# Side-chain changes in a nanobody against a YlbF family regulator

A tyrosine on a helix of the target was the landmark of this site, with several binder side chains gathered around it. The target was a YlbF family regulator from a Syntrophomonadaceae bacterium, possibly just one domain of it, and the binder was a nanobody (VHH). All structures and binding outcomes here were computed rather than measured.

Target sequence: MPLHEKYSSQMEAADQSIRDAIRAAQKAYVALEKAKASQIAYEIQHAEMEYQKAMKQLQAAQQHLPYVSAVQQMHFTQAQQMLQENAPQLQ

Starting nanobody: QVQLQESGGGLVQAGGSLRLSCAVSGITASSHNMYWYRQAPGKQRELVAIILKNGLTLYADSAKGRFTISRDNTKNTVYLQMDNLKPEDTAVYYCNAGRGSDNYWGQGTQVTVSS

Computed backbone of the complex, before any changes:
Amino acid sequence: MPLHEKYSSQMEAADQSIRDAIRAAQKAYVALEKAKASQIAYEIQHAEMEYQKAMKQLQAAQQHLPYVSAVQQMHFTQAQQMLQENAPQLQ
Amino acid sequence: QVQLQESGGGLVQAGGSLRLSCAVSGITASSHNMYWYRQAPGKQRELVAIILKNGLTLYADSAKGRFTISRDNTKNTVYLQMDNLKPEDTAVYYCNAGRGSDNYWGQGTQVTVSS
Repeated sequence: MPLHEKYSSQMEAADQSIRDAIRAAQKAYVALEKAKASQIAYEIQHAEMEYQKAMKQLQAAQQHLPYVSAVQQMHFTQAQQMLQENAPQLQ
Repeated sequence: QVQLQESGGGLVQAGGSLRLSCAVSGITASSHNMYWYRQAPGKQRELVAIILKNGLTLYADSAKGRFTISRDNTKNTVYLQMDNLKPEDTAVYYCNAGRGSDNYWGQGTQVTVSS
């Protein structure tokens, strides 16, 4: 694989990883707020587990930040802060 | 004393639009995450839309593409623009402010969508 194509493919993978992590974080946040509104313990527990998975996915994706645009870095930081500031306590 | 006052509800035909307002006093709306919820008769309260302190907006699946949450910090007011309304959107709509242990609710405004 030519070096140019390898570098371009690496940049695309980093960008996709960051987008996926942001989407997962937003989806998890909405799902948890929806579950809390229902007050159904089973739904809340499942949404909390998905929330923790989204936090781990953001953490894993963080290594890709140097390879994405400043705009994407800002979106990632917003998603990270959203989950950290509103993190549920596991029971 | 904190108050959230919803307004803008009413009767509208399917396909129509309404804009709900949530006038906030006693706190600064931009210092809290702001929410719209709704509750139809005999159903559980459900999330509609969120605007976070930092301005990020998030939506439940039922609202995506049709509803827009926004905030005017100069009026300390949060809005819900509802377009392409459907009969299943009929509910009492509630404004909520949350930050840590803060949890403030408005009294709700009725939205009725006729077919």

Numbering runs sequentially along each chain, without an antibody numbering scheme. The landmark, target Tyr29, took a hydrogen bond from Tyr35 in the binder's CDR1 and lay against Ile50, Leu52 and Leu58 in CDR2. Binder framework residues Tyr37, Gln44 and Leu47 extended the interface to target Ala37, Ser38, Ile40 and Glu33. Each design was made from the best one so far, called the parent sequence, and compared with it.

## Design 1: Asn54 to Ser

With Asn54 changed to Ser, the binder was predicted to hold the target about as firmly as before. This CDR2 residue only grazed target Gln78, and so did the serine. Swapping one small polar side chain for another apparently mattered little at so light a contact, and the parent sequence stayed.

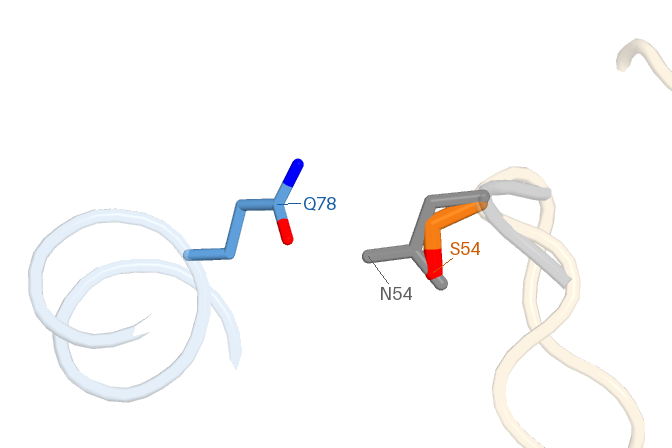
Asn54 to Ser near target Gln78, with the old binder laid onto the new pose, the old side chain gray, the new one orange and target residues blue. Dashes in these pictures mark polar contacts in a single prediction; the text counts only contacts that most of the models share.

## Design 2: Asn33 to Thr and Ile50 to Leu

The predicted interface for Asn33 to Thr with Ile50 to Leu was far worse than the parent's. Binder Asn33, in CDR1, had just brushed target Tyr29, while Ile50 had packed against both Tyr29 and Glu33. The variant had no reliable bound structure. Leucine branches farther from the backbone than isoleucine and may have fitted differently, but the threonine could also have been responsible. Neither was kept.

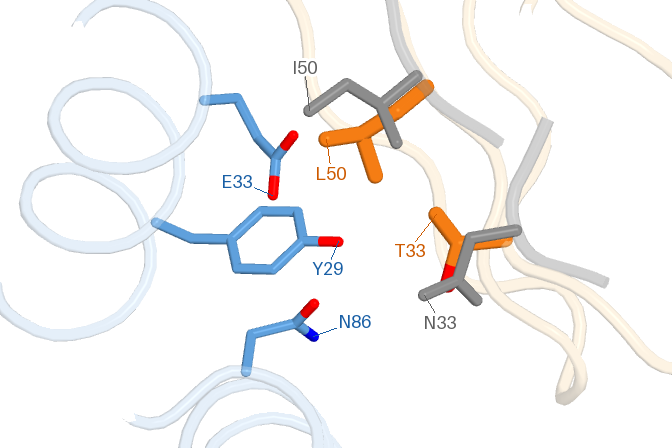
Ile50 to Leu and Asn33 to Thr, with target Tyr29, Glu33 and Asn86.

## Design 3: Gly98 to Lys

For Gly98 to Lys, the calculation gave tighter binding. The glycine, in CDR3, had made no lasting contact with the target, whereas the lysine formed a salt bridge with target Glu33. Binder Tyr35, Leu47 and Ile50 already lay against that glutamate, and giving its negative charge a partner probably explained the gain. This design became the parent sequence.

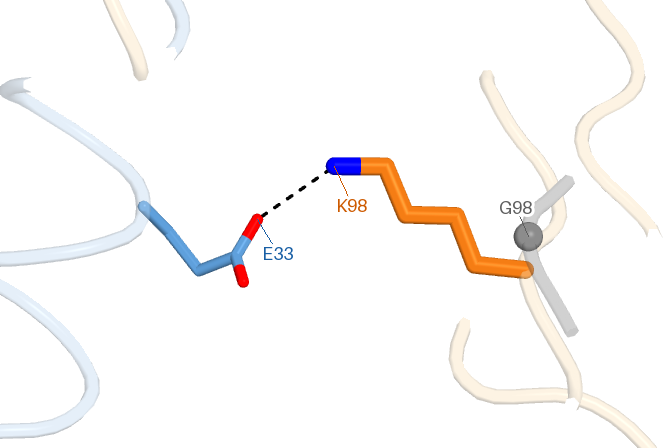
Gly98 to Lys beside target Glu33.

## Design 4: Ile50 to Pro

Next to the parent sequence, the Ile50 to Pro variant was predicted to bind far worse. Isoleucine had rested on target Tyr29 and Glu33, but the proline variant could not be placed with confidence. Proline has less reach and lacks a backbone NH, so it may have disturbed both the packing and the local fold. Ile50 stayed.

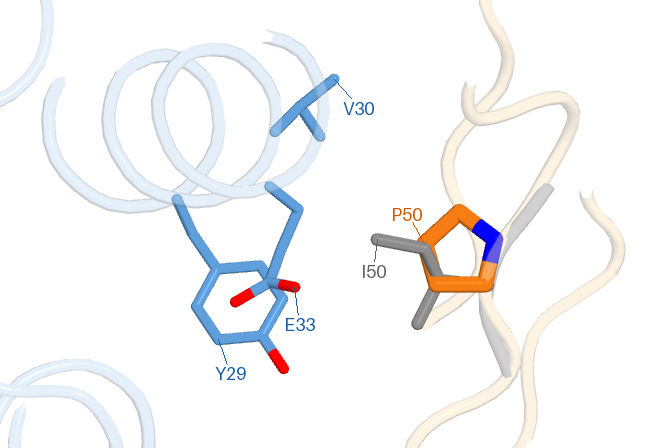
Ile50 to Pro with target Tyr29, Val30 and Glu33, the variant laid onto the earlier design's pose.

## Design 5: Leu58 to Arg

Changing Leu58 to Arg severely undermined the modelled interaction. This CDR2 leucine had covered target Gln26, Tyr29 and Val30, and with arginine no dependable complex emerged. That patch offered an aromatic ring and aliphatic carbon but no acidic partner, so a long, charged side chain was probably a poor match. The change was dropped.

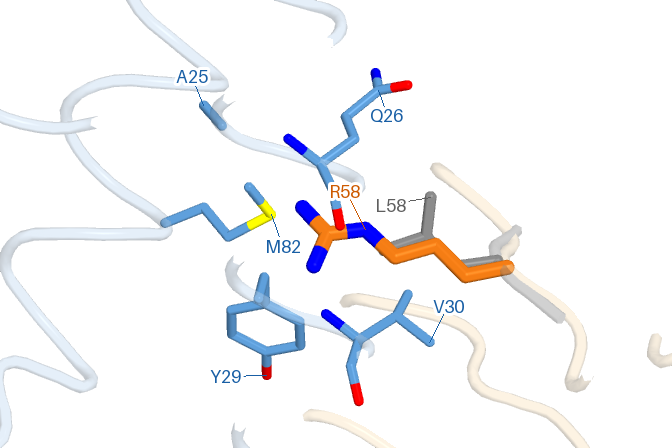
Leu58 to Arg, laid onto the earlier design's pose, with target Ala25, Gln26, Tyr29, Val30 and Met82.

## Design 6: Lys53 to His and Leu56 to Asn

The binder with Lys53 to His and Leu56 to Asn was expected to bind less avidly than the parent sequence. Both positions lay in CDR2. Neither lysine nor histidine at 53 engaged the target steadily, while at 56 the leucine's packing on target Gln26 disappeared with asparagine. Losing that nonpolar contact with nothing in return may have been the cost, although the two changes were not separated. Both were discarded.

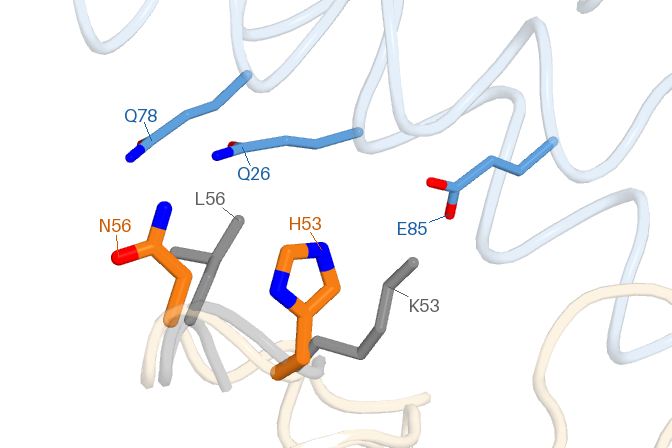
Leu56 to Asn and Lys53 to His, with target Gln26, Gln78 and Glu85.

## Design 7: Asn54 to Phe and Leu58 to Tyr

With Asn54 changed to Phe and Leu58 to Tyr, the binder was predicted to hold the target far less firmly. In the current parent, Asn54 packed on target Gln78 and Leu58 on Gln26, Tyr29 and Val30. The variant gave no trustworthy pose. Either ring might have been too bulky for its place, and neither was carried forward.

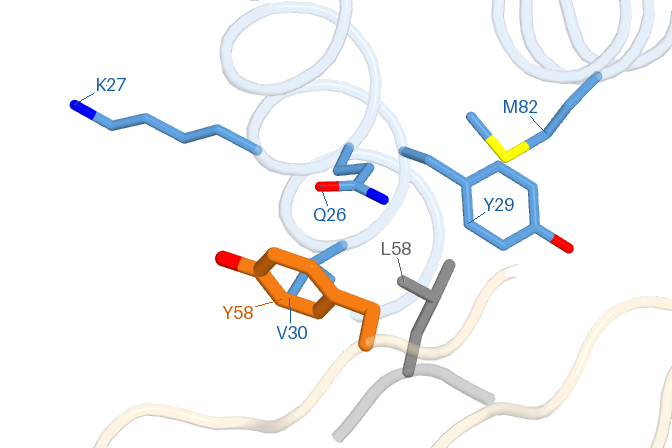
Leu58 to Tyr, with target Gln26, Lys27, Tyr29, Val30 and Met82.

## Design 8: Tyr35 to His

The computed interface for Tyr35 to His was much poorer than the parent's. Binder Tyr35 had hydrogen-bonded to target Tyr29 and packed on Glu33, whereas histidine made only glancing contact with either. Binder Leu47 also lost its packing on Glu33. Histidine is aromatic and can form hydrogen bonds, but it was probably too short to stand in for the tyrosine ring and hydroxyl. Tyr35 was retained.

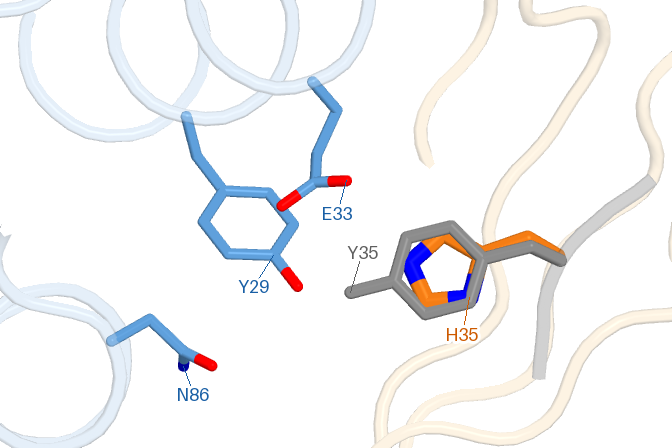
Tyr35 to His, with target Tyr29, Glu33 and Asn86.

## Design 9: Asn33 to Asp

Weaker binding was computed for Asn33 to Asp. Both side chains only skimmed target Tyr29, and binder Tyr35 even gained a hydrogen bond to target Glu33, so the contacts did not explain the loss. One possibility was that the added negative charge was unwelcome at a site containing target Glu33 and Glu85. The parent sequence stood.

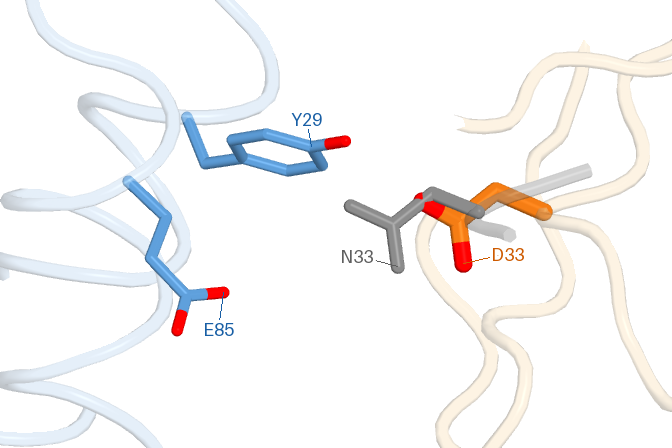
Asn33 to Asp, with target Tyr29 and Glu85.

## Design 10: Ile50 to Ala

Compared with the parent sequence, the Ile50 to Ala variant bound far worse in the prediction. No convincing bound arrangement was found once the isoleucine lying on target Tyr29 and Glu33 was cut back to a methyl group. As with proline, the replacement probably could not fill the same space in the middle of the interface. It was not kept.

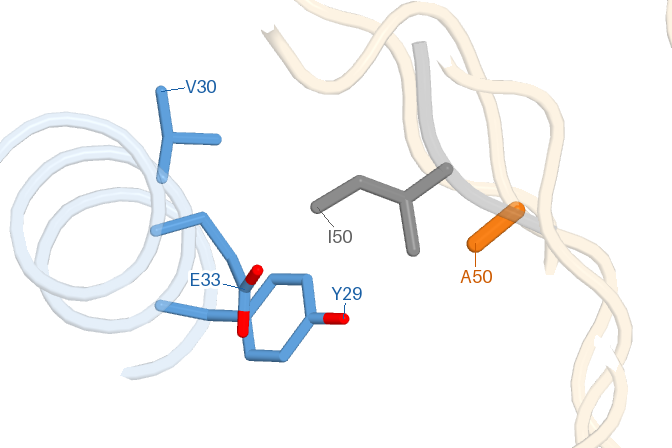
Ile50 to Ala, with target Tyr29, Val30 and Glu33.

## Design 11: Asn33 to Trp

The change from Asn33 to Trp badly weakened the predicted interaction. Asparagine had made only slight contact with target Tyr29, yet tryptophan left the binder without a credible pose. A light contact evidently did not guarantee spare room. Together with the aspartate result, this suggested that the position preferred a small, neutral side chain, and Asn33 stayed.

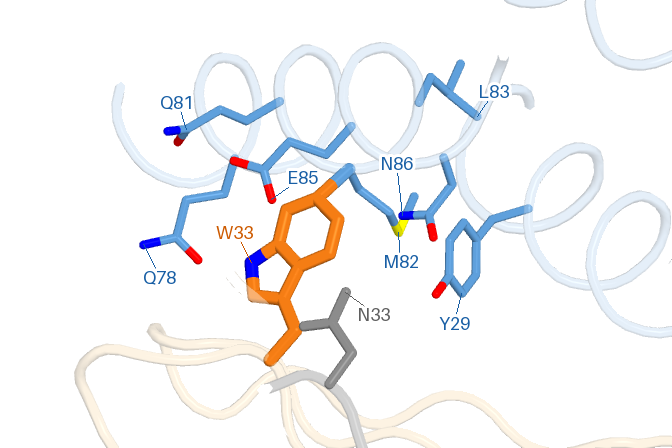
Asn33 to Trp, with target Tyr29, Gln78, Gln81, Met82, Leu83, Glu85 and Asn86.

## Design 12: Asn54 to Ser

The binder with Asn54 to Ser, this time in the Lys98 background, was expected to bind more avidly than the parent sequence. Asparagine had packed on target Gln78, while serine only grazed it, so no new contact accounted for the gain. The same change had been about neutral in design 1, where the asparagine's contact was lighter. A smaller residue may have eased the fit in this background, but that was only an inference. This became the parent sequence.

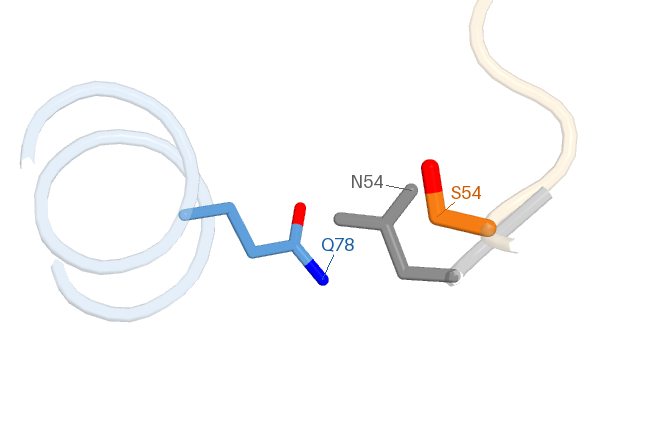
Asn54 to Ser beside target Gln78.

## Design 13: Lys53 to Arg and Leu56 to Val

With Lys53 changed to Arg and Leu56 to Val, the binder held the target more firmly in the model. Lysine had found no steady partner, but arginine formed a salt bridge with target Glu85, perhaps helped by its longer reach and broad guanidinium group. Valine traded leucine's packing on target Gln26 for light touches on Gln26 and Gln78, and binder Ser54 now packed on Gln78.

Looser contact with Gln26 was therefore compatible with a predicted gain. The salt bridge was a plausible reason, but neither change was tested alone. Both entered the parent sequence.

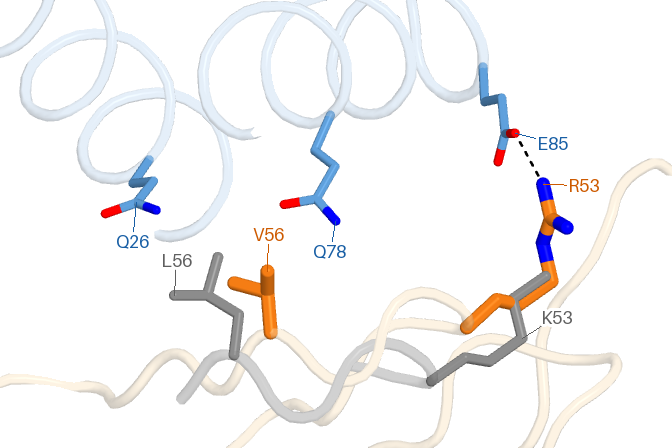
Leu56 to Val and Lys53 to Arg, with target Gln26, Gln78 and Glu85.

## Design 14: Val56 to Tyr

The modelled interface for Val56 to Tyr was far worse than the parent's. Where valine had only brushed target Gln26 and Gln78, tyrosine both packed on Gln26 and hydrogen-bonded to it. However, binder Tyr35 lost the hydrogen bond to target Glu33 that it made in this parent, and Leu47 and Ile50 lost their packing on the same glutamate. The large ring may have shifted the binder, gaining contact at the edge at the expense of the centre. Val56 stayed.

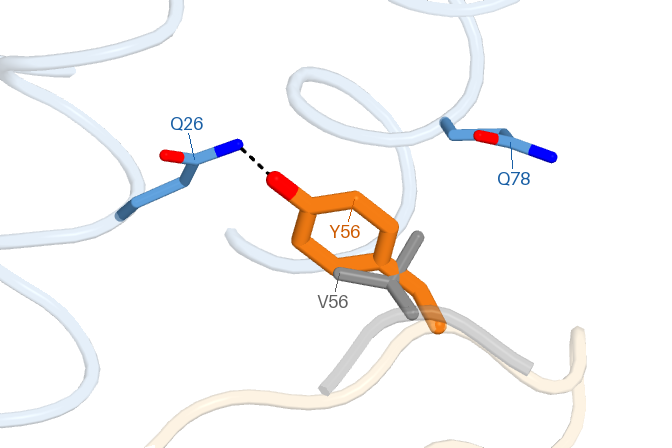
Val56 to Tyr, with target Gln26 and Gln78.

## Design 15: Leu52 to Phe and Asp102 to Ser

Much weaker binding was computed for Leu52 to Phe with Asp102 to Ser. Binder Leu52 had packed on target Tyr29 and Met82, while Asp102, in CDR3, had no persistent target contact. The variant's placement was too uncertain to read. Crowding by the rigid phenyl ring was plausible, though an effect of serine on the CDR3 loop could not be excluded. Both changes were dropped.

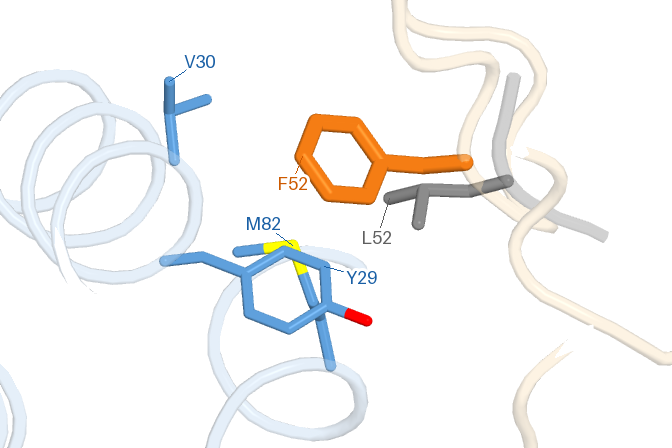
Leu52 to Phe, with target Tyr29, Val30 and Met82.

## Design 16: Asn33 to Phe and Arg53 to Phe

Beside the parent sequence, the variant with Asn33 to Phe and Arg53 to Phe was predicted to bind far worse. Asn33 had lightly touched target Tyr29 and Glu85, and Arg53 had formed the salt bridge to Glu85. No reliable complex was obtained. The pair removed a complementary charge and put a ring where tryptophan had already fared poorly, so either change could have contributed. Neither was kept.

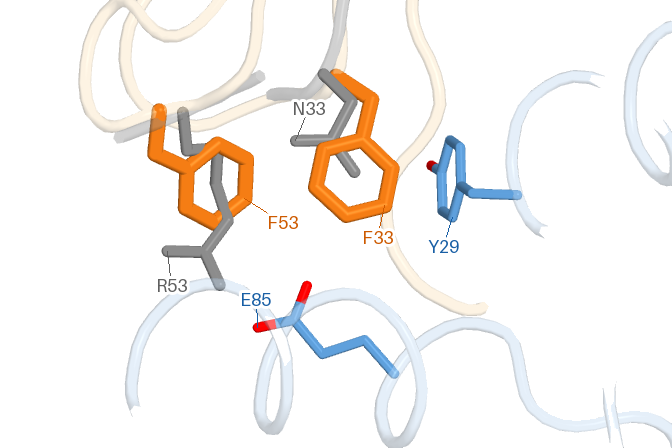
Asn33 to Phe and Arg53 to Phe with target Tyr29 and Glu85, the variant laid onto the earlier design's pose.

## Design 17: Ile50 to Ser

Changing Ile50 to Ser greatly undermined the computed interaction. Isoleucine had packed on target Tyr29 and Glu33, and the serine variant had no well-defined pose. Small, polar serine probably could not supply that nonpolar surface, in line with the alanine and proline results. The parent sequence was unchanged.

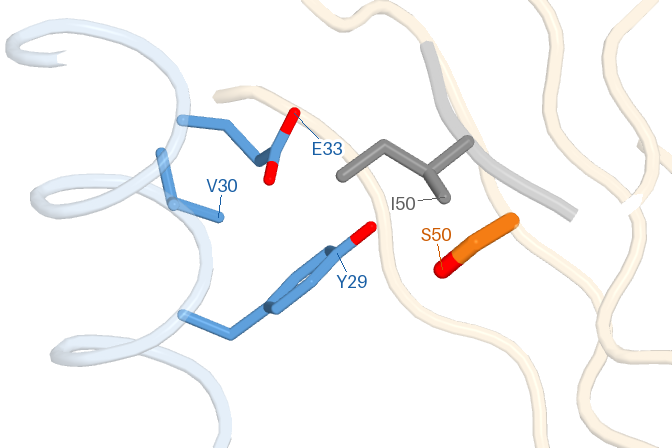
Ile50 to Ser, with target Tyr29, Val30 and Glu33.

## The best design and what the target wanted

Design 13 was the best overall, carrying Lys53 to Arg, Asn54 to Ser, Leu56 to Val and Gly98 to Lys. It was predicted to bind far better than the starting nanobody, with a confidently modelled interface.

Final nanobody: QVQLQESGGGLVQAGGSLRLSCAVSGITASSHNMYWYRQAPGKQRELVAIILRSGVTLYADSAKGRFTISRDNTKNTVYLQMDNLKPEDTAVYYCNAKRGSDNYWGQGTQVTVSS

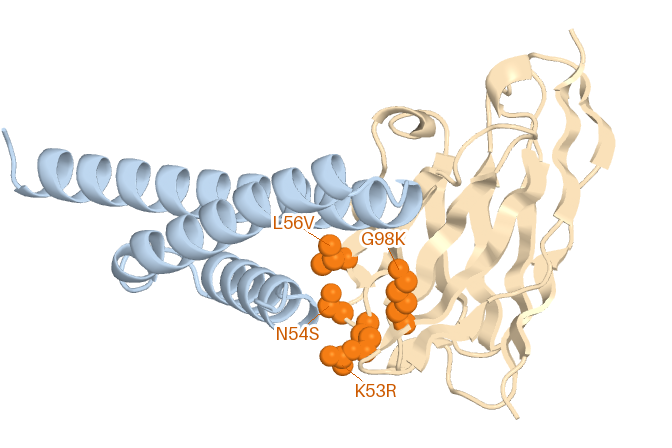
The whole final complex, with the target pale blue, the binder pale orange and side chains that differ from the start as orange spheres.

The predictions favored aliphatic packing around target Tyr29, supplied by binder Ile50, Leu52 and Leu58, with the two leucines also reaching target Met82, Gln26 and Val30. They favored tyrosine at binder position 35, long enough to hydrogen-bond to both Tyr29 and Glu33. Framework Tyr37, Gln44 and Leu47 added packing on target Ala37, Ser38, Glu33 and Lys34, but were never varied.

Around that core, the predictions favored positive charges that reached the target's glutamates: Lys98 for Glu33, which helped on its own, and Arg53 for Glu85, which arrived together with Val56. Modest side chains suited the edges, namely Asn33, Ser54 and Val56.

They disfavored shortening binder Ile50 or Tyr35, placing arginine at 58, an acid or a large ring at 33, or tyrosine at 56. Rings at 52, 53, 54 and 58 and leucine at 50 were also suspect, though each was tried only alongside another change. Above all, the predictions favored keeping the contacts around target Tyr29 and Glu33 intact, even when a new hydrogen bond was available at the rim.